Researcher: The target is a quinol monooxygenase from Bacteroidota.

Target sequence: MNTESVYVFAKWQVKEGQLDAVLELLQEVAAKSREEEGNLFYNLHQSKQDANTLMLYEGYISEAAVEVHRNAVYFQELVIGKIVPLLQNREVVVTAQI

Starting minibinder sequence: VPMNVEELDRQYFAIVAELADALGPDSAEFKELHEALIGEHEFVRRQLLSPEVSEEQKRLEFDDFVRFVAFLRKRKVEEARRRAAR

Predicted structure:
Amino acid sequence: MNTESVYVFAKWQVKEGQLDAVLELLQEVAAKSREEEGNLFYNLHQSKQDANTLMLYEGYISEAAVEVHRNAVYFQELVIGKIVPLLQNREVVVTAQI
Amino acid sequence: VPMNVEELDRQYFAIVAELADALGPDSAEFKELHEALIGEHEFVRRQLLSPEVSEEQKRLEFDDFVRFVAFLRKRKVEEARRRAAR
């Protein structure tokens, strides 16, 4: 079993006019994510070059903890079901610290 | 190198048909979920076909899609069918 911490970097490009809606949903997502036992942190960043570009930096205690996060009801309902349709593009990279 | 593109498409068409049947193809709930599925399917399909995306990243994206399909089947399709069976 892999016990190494896992770190997730996400870049979300929000559709024009949808930023406020995404930010509102993202506040609940961040709060719920931080309540997960396996979550180390959930940091939200906005690009200084483009207000509609958000960067997320997340930490989890293990790959299993990331799986728990990805299967959560709130994640499926809020992120996949509601936020993703408001995004023009997204990139997600799951990493291990070297 | 594409992996699981055929399976991605199969999963997509299956869940869309199941949702339409269980929720009604004209319902607001189905239309909303279908829009989310269209976007997710197109995005993941593009990732799987890209030579610039690593195999690990392709697996992550495919697994995320399968999780979403499983969630929709359990929480939307199966629950709606149980209510209709009463």

Modeller: Every structure and binding outcome here comes from computation, not measurement.

Researcher: Give me a call on F68Y in the binder: keep, cut, or indifferent?

Modeller: Keep; predicted binding improves. Phe68, on the binder's third helix, rests against the target's Ile80 and Gly81, and tyrosine does the same. It preserves the aromatic ring and adds a hydroxyl, but no new contact explains the gain. This variant becomes the parent, the best design so far and the one that new substitutions are made in and compared with.

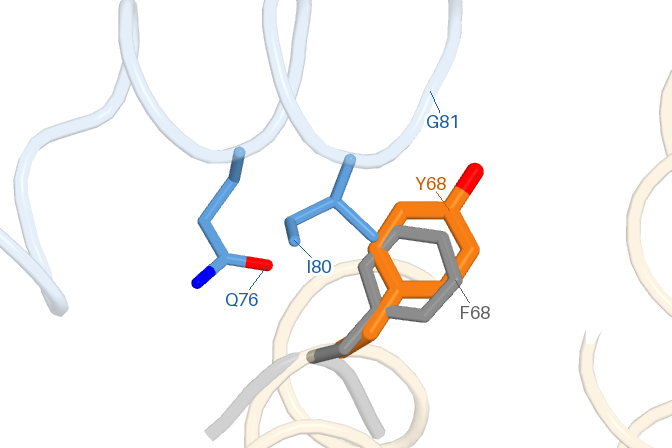
F68Y, with the old side chain in gray, the new one in orange, and target residues Gln76, Ile80 and Gly81 in blue. The close-ups each come from a single predicted structure, whose polar contacts are dashed; the text counts only contacts that most of the models share.

Researcher: If we introduce R67Y, should we expect the binder to improve?

Modeller: No, expect a steep decline. Arg67, also on the third helix, forms a salt bridge with the target's Glu67 and lies against its Arg70 and Asn71. Tyrosine has neither the positive charge nor the flexible reach of arginine, which may be the trouble, but the variant cannot be placed reliably on the target, so its contacts are unknown.

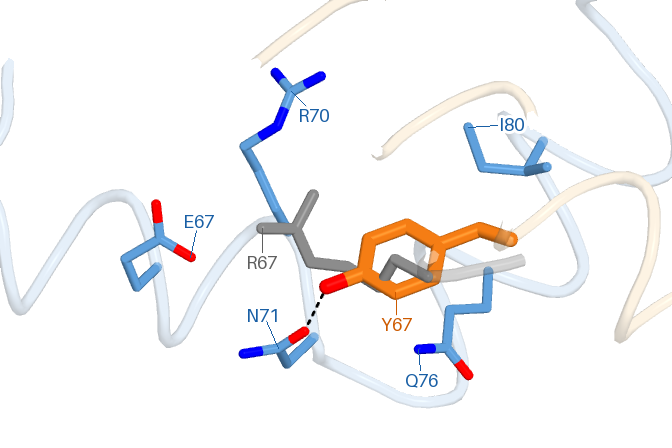
R67Y beside target residues Glu67, Arg70, Asn71, Gln76 and Ile80.

Researcher: True or false: with Y68L, the binder no longer binds as well as the parent.

Modeller: True, it is predicted to bind far less well. Leucine still meets the target's Ile80 but loses Gly81. Elsewhere, binder Arg67 comes away from target Arg70, while binder Gln57 gains a hydrogen bond to the backbone of target Val92. Glycine leaves the helix backbone exposed, and a flat ring probably covers that spot better than a branched side chain.

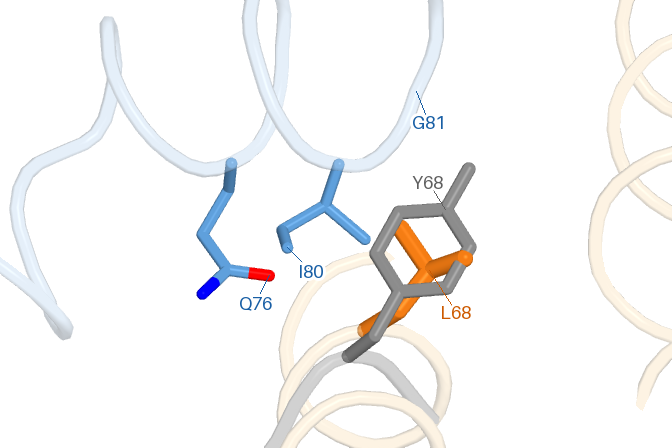
Y68L with the target's Gln76, Ile80 and Gly81.

Researcher: Can F71K be regarded as beneficial for engaging the target?

Modeller: No, it is predicted to be inconsequential, so the parent stays. Phe71, on the third helix, lies across the target's Val73, Gln76 and Glu77. Lysine keeps Gln76 and hydrogen-bonds to the backbone of target Asn71. Binder Glu40 also trades its salt bridge with target Arg90 for contact with Ile80, and binder Phe43 reaches the target's Val84 and Leu87. The gains and losses may cancel.

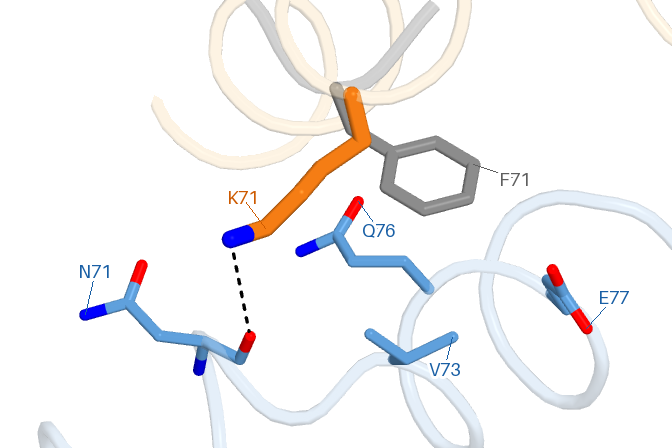
F71K among target residues Asn71, Val73, Gln76 and Glu77.

Researcher: Relative to the parent, is the Y68I variant a tighter or a looser binder?

Modeller: Much looser, as modelled. The parent's tyrosine covers the target's Ile80 and Gly81, whereas isoleucine yields no dependable arrangement of the complex. Taken with leucine, this suggests that being hydrophobic is not enough at this position.

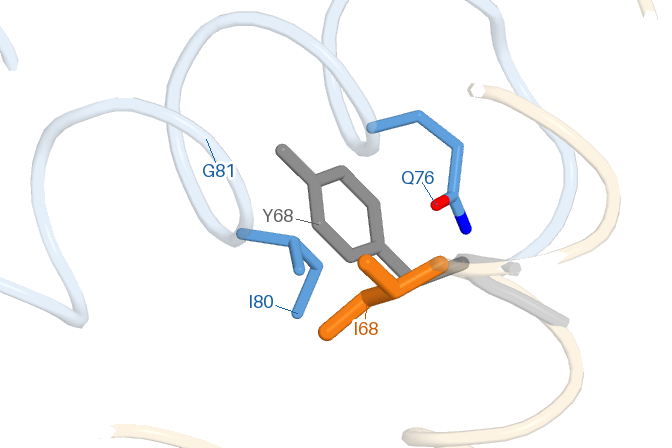
Y68I laid onto the parent's pose, with target residues Gln76, Ile80 and Gly81.

Researcher: Is the Y68M version a better binder than the parent?

Modeller: No, it is predicted to be a far poorer one. Methionine is unbranched and flexible, yet it too leaves the binder's placement uncertain. Branching alone therefore seems an unlikely explanation for the earlier losses. What these variants all lack is an aromatic ring to set against the target's Ile80 and Gly81.

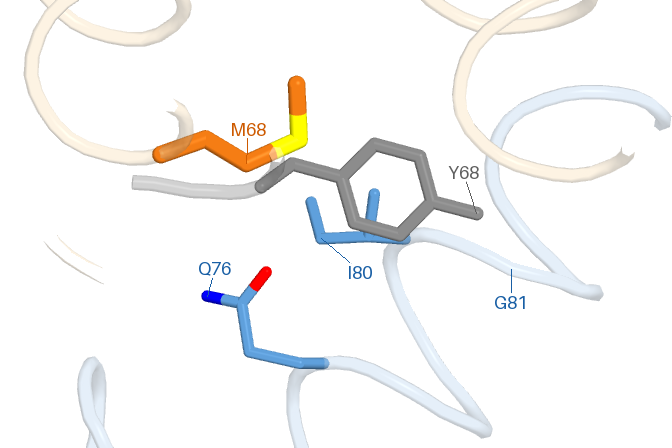
Y68M near Gln76, Ile80 and Gly81 of the target.

Researcher: What is your call on R67W: keep, cut, or indifferent?

Modeller: Cut; computed binding worsens sharply. Tryptophan removes the charge that pairs with the target's Glu67 and puts a bulky, rigid side chain where arginine fits beside target Arg70 and Asn71. Either could matter, but the modelled complex is too uncertain to tell.

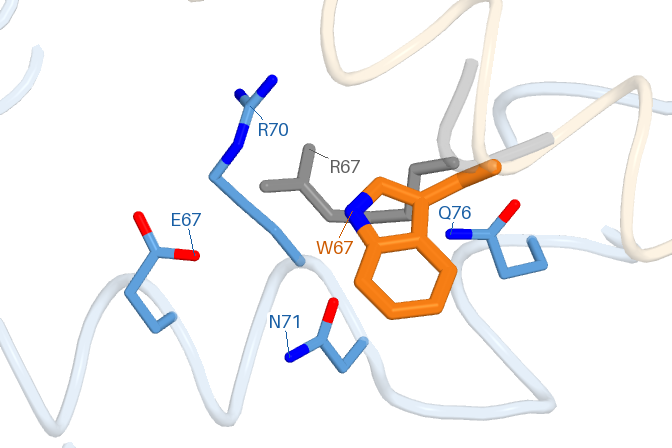
R67W with target residues Glu67, Arg70, Asn71 and Gln76.

Researcher: Should we expect an improvement from F71Y?

Modeller: No, expect no meaningful change. Tyrosine holds on to the target's Gln76 and Glu77 and lets go of Val73. Since lysine is tolerated here too, the position appears fairly permissive, perhaps because its neighbours on the target are largely polar. The parent keeps Phe71.

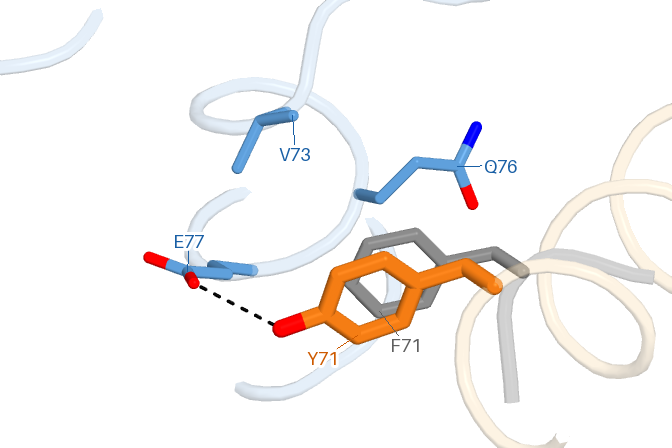
F71Y alongside the target's Val73, Gln76 and Glu77.

Researcher: True or false: R67M leaves the binder less able to bind than the parent.

Modeller: True, predicted binding is weaker. Methionine still leans on the target's Arg70, but the salt bridge to its Glu67 and the contact with its Asn71 are gone, and binder Phe71 loses target Val73. The decline is smaller than with tyrosine or tryptophan, suggesting that a long, flexible chain does part of arginine's job and the charged tip does the rest.

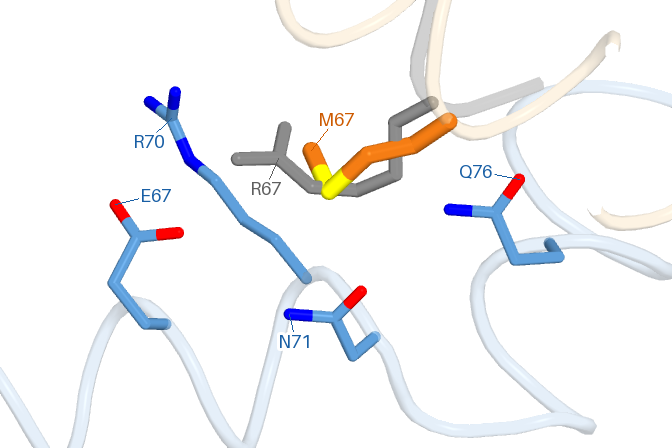
R67M next to Glu67, Arg70, Asn71 and Gln76 of the target.

Researcher: Is D64W beneficial for engagement of the target?

Modeller: No, it is predicted to be highly detrimental. In this parent, Asp64 on the third helix only grazes the target's Arg70, so lost contact hardly explains the drop. Tryptophan may be too large for the space, or a negative charge near that arginine may be useful. There is no trustworthy structure of the variant complex to decide between them.

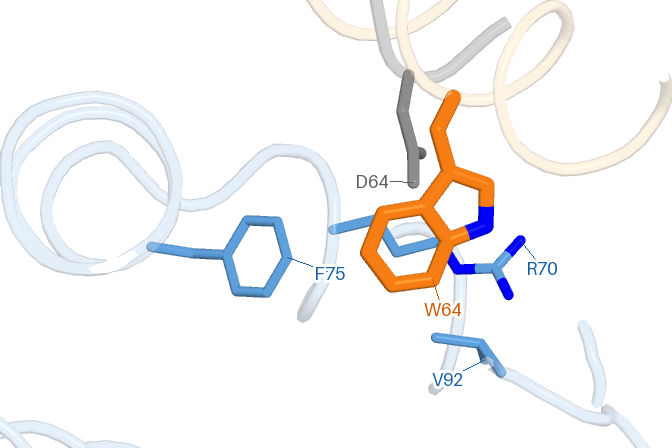
D64W with target residues Arg70, Phe75 and Val92.

Researcher: Does A36G make a tighter or a looser binder than the parent?

Modeller: Much tighter, by prediction. Ala36, on the binder's second helix, presses against the target's Pro85, while glycine only brushes Pro85 and Gly81. Binder Phe43 gains contact with the target's Val84, Leu87 and Gln88, although binder Glu40 loses its salt bridge to target Arg90. Glycine usually costs a helix some stability, but removing the methyl group may let this one settle more snugly against the target. The parent now carries F68Y+A36G.

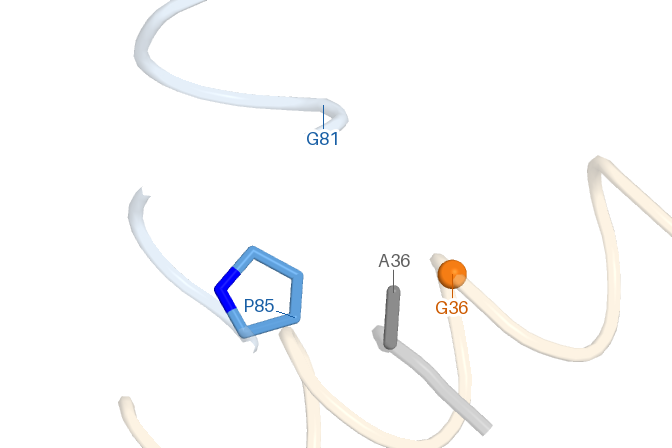
A36G beside the target's Gly81 and Pro85.

Researcher: Is the Y68N version a better binder than this new parent?

Modeller: No, it is modelled as much poorer. Tyr68 now spans the target's Gln76, Ile80 and Gly81. Asparagine retains only Ile80, and the binder sits differently on the target. A short polar amide apparently cannot stand in for the ring's broad face.

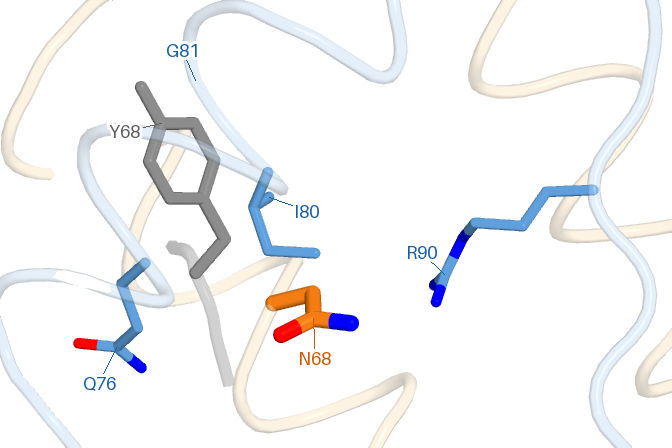
Y68N with target residues Gln76, Ile80, Gly81 and Arg90.

Researcher: Keep, cut, or indifferent on F43D?

Modeller: Cut; predicted binding worsens. Phe43, on the second helix, nestles against the target's Val84 and the stretch from Leu87 to Arg90. Aspartate scarcely reaches Leu87 and Gln88. Hydrogen bonds also disappear, from binder Arg46 and Gln57 to the target backbone at Gln88 and Val92, and from binder Gln47 to target Asn89. A small charged group probably suits this partly hydrophobic patch poorly.

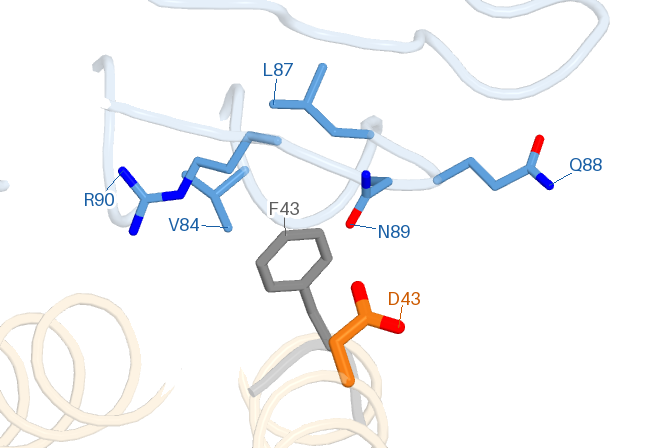
F43D among the target's Val84, Leu87, Gln88, Asn89 and Arg90.

Researcher: If we introduce A28P, should binding improve?

Modeller: No, expect it to stay about the same. Neither alanine nor proline makes lasting contact with the target here. Proline often disrupts helices, but this position is near the start of the binder's second helix, where it is probably easier to accommodate. The substitution is not carried forward.

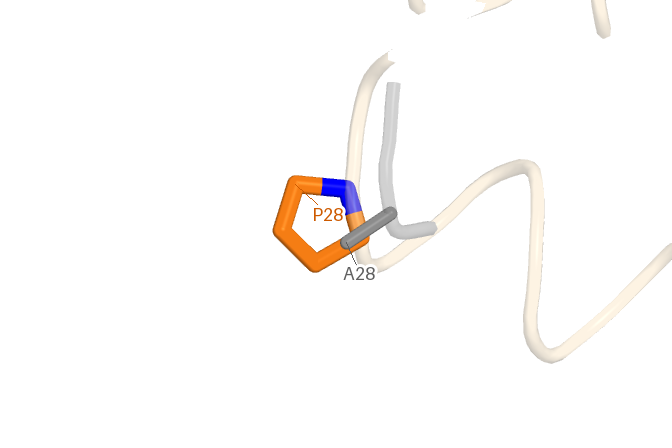
A28P, with no target residue close enough to be drawn.

Researcher: True or false: with Q57N, the binder falls short of the parent.

Modeller: False; it is predicted to bind about as well. Gln57, on the third helix, touches the target's Glu91 and hydrogen-bonds to the backbone of its Val92. The shorter asparagine gives up Glu91 but keeps that bond, and the backbone of binder Tyr68 gains one to target Gln76. Either amide seems able to serve this target strand. Gln57 stays.

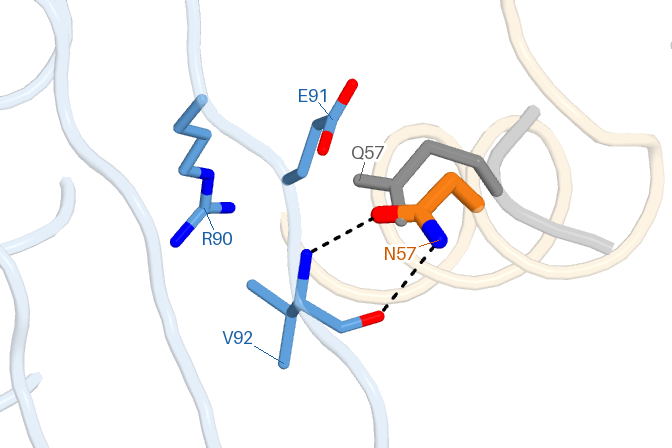
Q57N alongside target residues Arg90, Glu91 and Val92.

Researcher: Can F43R be regarded as beneficial?

Modeller: No, the prediction is that it is strongly detrimental. The ring's packing on target Val84 and Leu87 to Arg90 is lost, and a positive charge now sits near that Arg90. Binder Arg46 and Gln47 lose their hydrogen bonds to target Gln88 and Asn89, and binder Glu61 stops resting against Arg90. A new salt bridge from binder Arg75 to target Glu77 does not make up for it. Charge repulsion may explain why arginine fares even worse than aspartate.

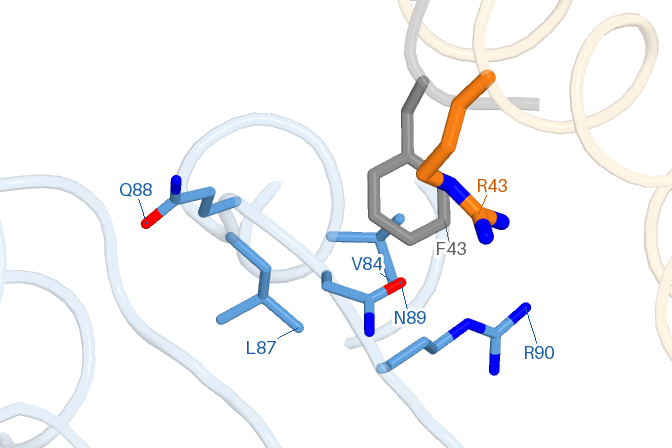
F43R with Val84, Leu87, Gln88, Asn89 and Arg90 of the target.

Researcher: Relative to the parent, is the Y68S variant tighter or looser?

Modeller: Far looser, by prediction. Tyrosine covers the target's Gln76, Ile80 and Gly81, while serine hardly reaches Gln76 and Ile80. Binder Asp64 also loses its salt bridge to target Arg70 and its contact with Ile80. A hydroxyl without the ring seems to offer little.

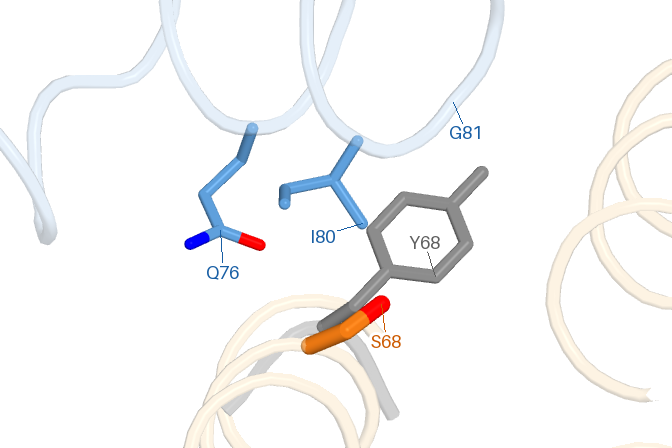
Y68S beside target residues Gln76, Ile80 and Gly81.

Researcher: Is the E40L version a better binder than the parent?

Modeller: Yes, it is computed to be the better one. Glu40, on the second helix, has no salt bridge to the target in this parent and simply lies against the target's Ile80. Leucine contacts both Ile80 and Val84, and a nonpolar side chain plausibly suits them better than a carboxylate. Binder Glu42 also gains a salt bridge to target Lys15, and binder Arg46 settles against target Gln88. The parent becomes F68Y+A36G+E40L.

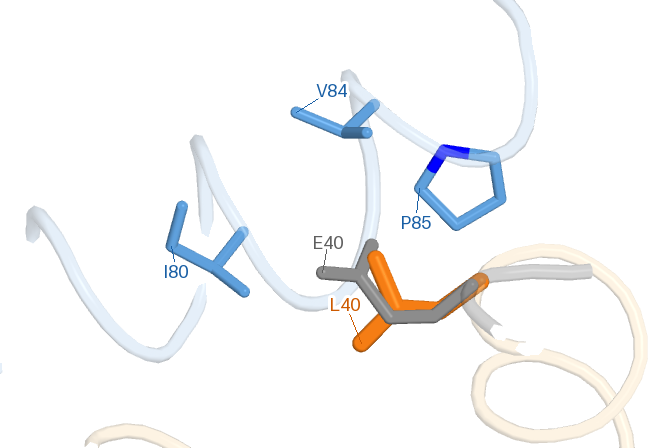
E40L with the target's Ile80, Val84 and Pro85.

Researcher: Give me a call on Y68S with Leu40 in place: keep, cut, or indifferent?

Modeller: Cut; predicted binding again falls sharply. Serine only skims the target's Gln76 and Ile80 and loses Gly81. The salt bridge from binder Glu42 to target Lys15 goes, as does the packing of binder Phe43 and Arg46 against target Gln88. Leu40 apparently cannot compensate for the missing ring.

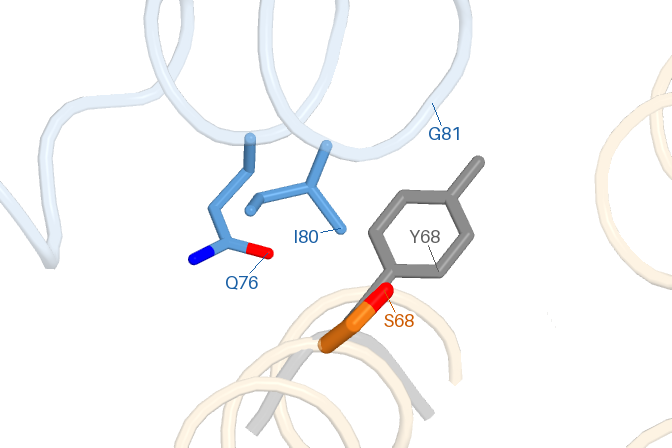
Y68S near Gln76, Ile80 and Gly81 of the target.

Researcher: Which design is best overall?

Modeller: F68Y+A36G+E40L, which is predicted to bind far better than the start and has a confidently modelled interface.

Final sequence: VPMNVEELDRQYFAIVAELADALGPDSAEFKELHEGLIGLHEFVRRQLLSPEVSEEQKRLEFDDFVRYVAFLRKRKVEEARRRAAR

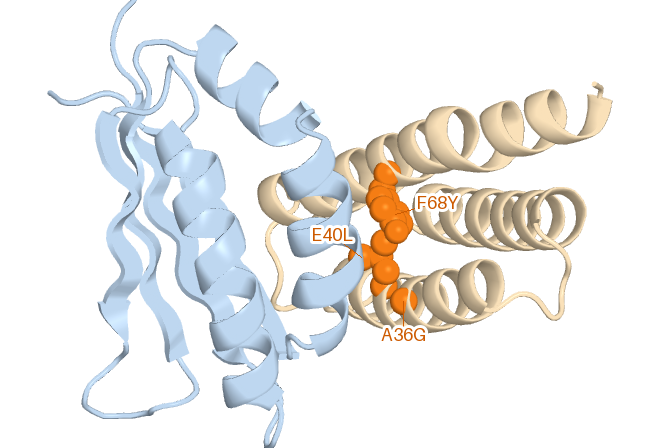
The whole final complex, with the target in pale blue, the binder in pale orange, and side chains that differ from the start as orange spheres.

Researcher: What does this target want from a binder?

Modeller: The predictions favor close, largely nonpolar packing around the target's Ile80, Gly81 and Val84. On the binder, that means an aromatic ring at 68, preferably tyrosine, leucine at 40, phenylalanine at 43 reaching toward the target's Leu87 to Arg90, and glycine at 36, which probably leaves room by target Pro85.

Around that core they favor complementary polar groups. Binder Arg67 pairs with target Glu67, and binder Asp64 with target Arg70 and Arg90. Binder Glu32, Glu42 and Glu61 pair with target Lys82, Lys15 and Arg90 respectively, though no substitution tests them. Either amide serves at binder position 57, position 71 accepts phenylalanine, tyrosine or lysine, and 28 tolerates proline.

They disfavor aliphatic or small polar replacements for Tyr68, rings or methionine in place of Arg67, tryptophan at 64, and a charge at 43, especially a positive one beside the target's Arg90.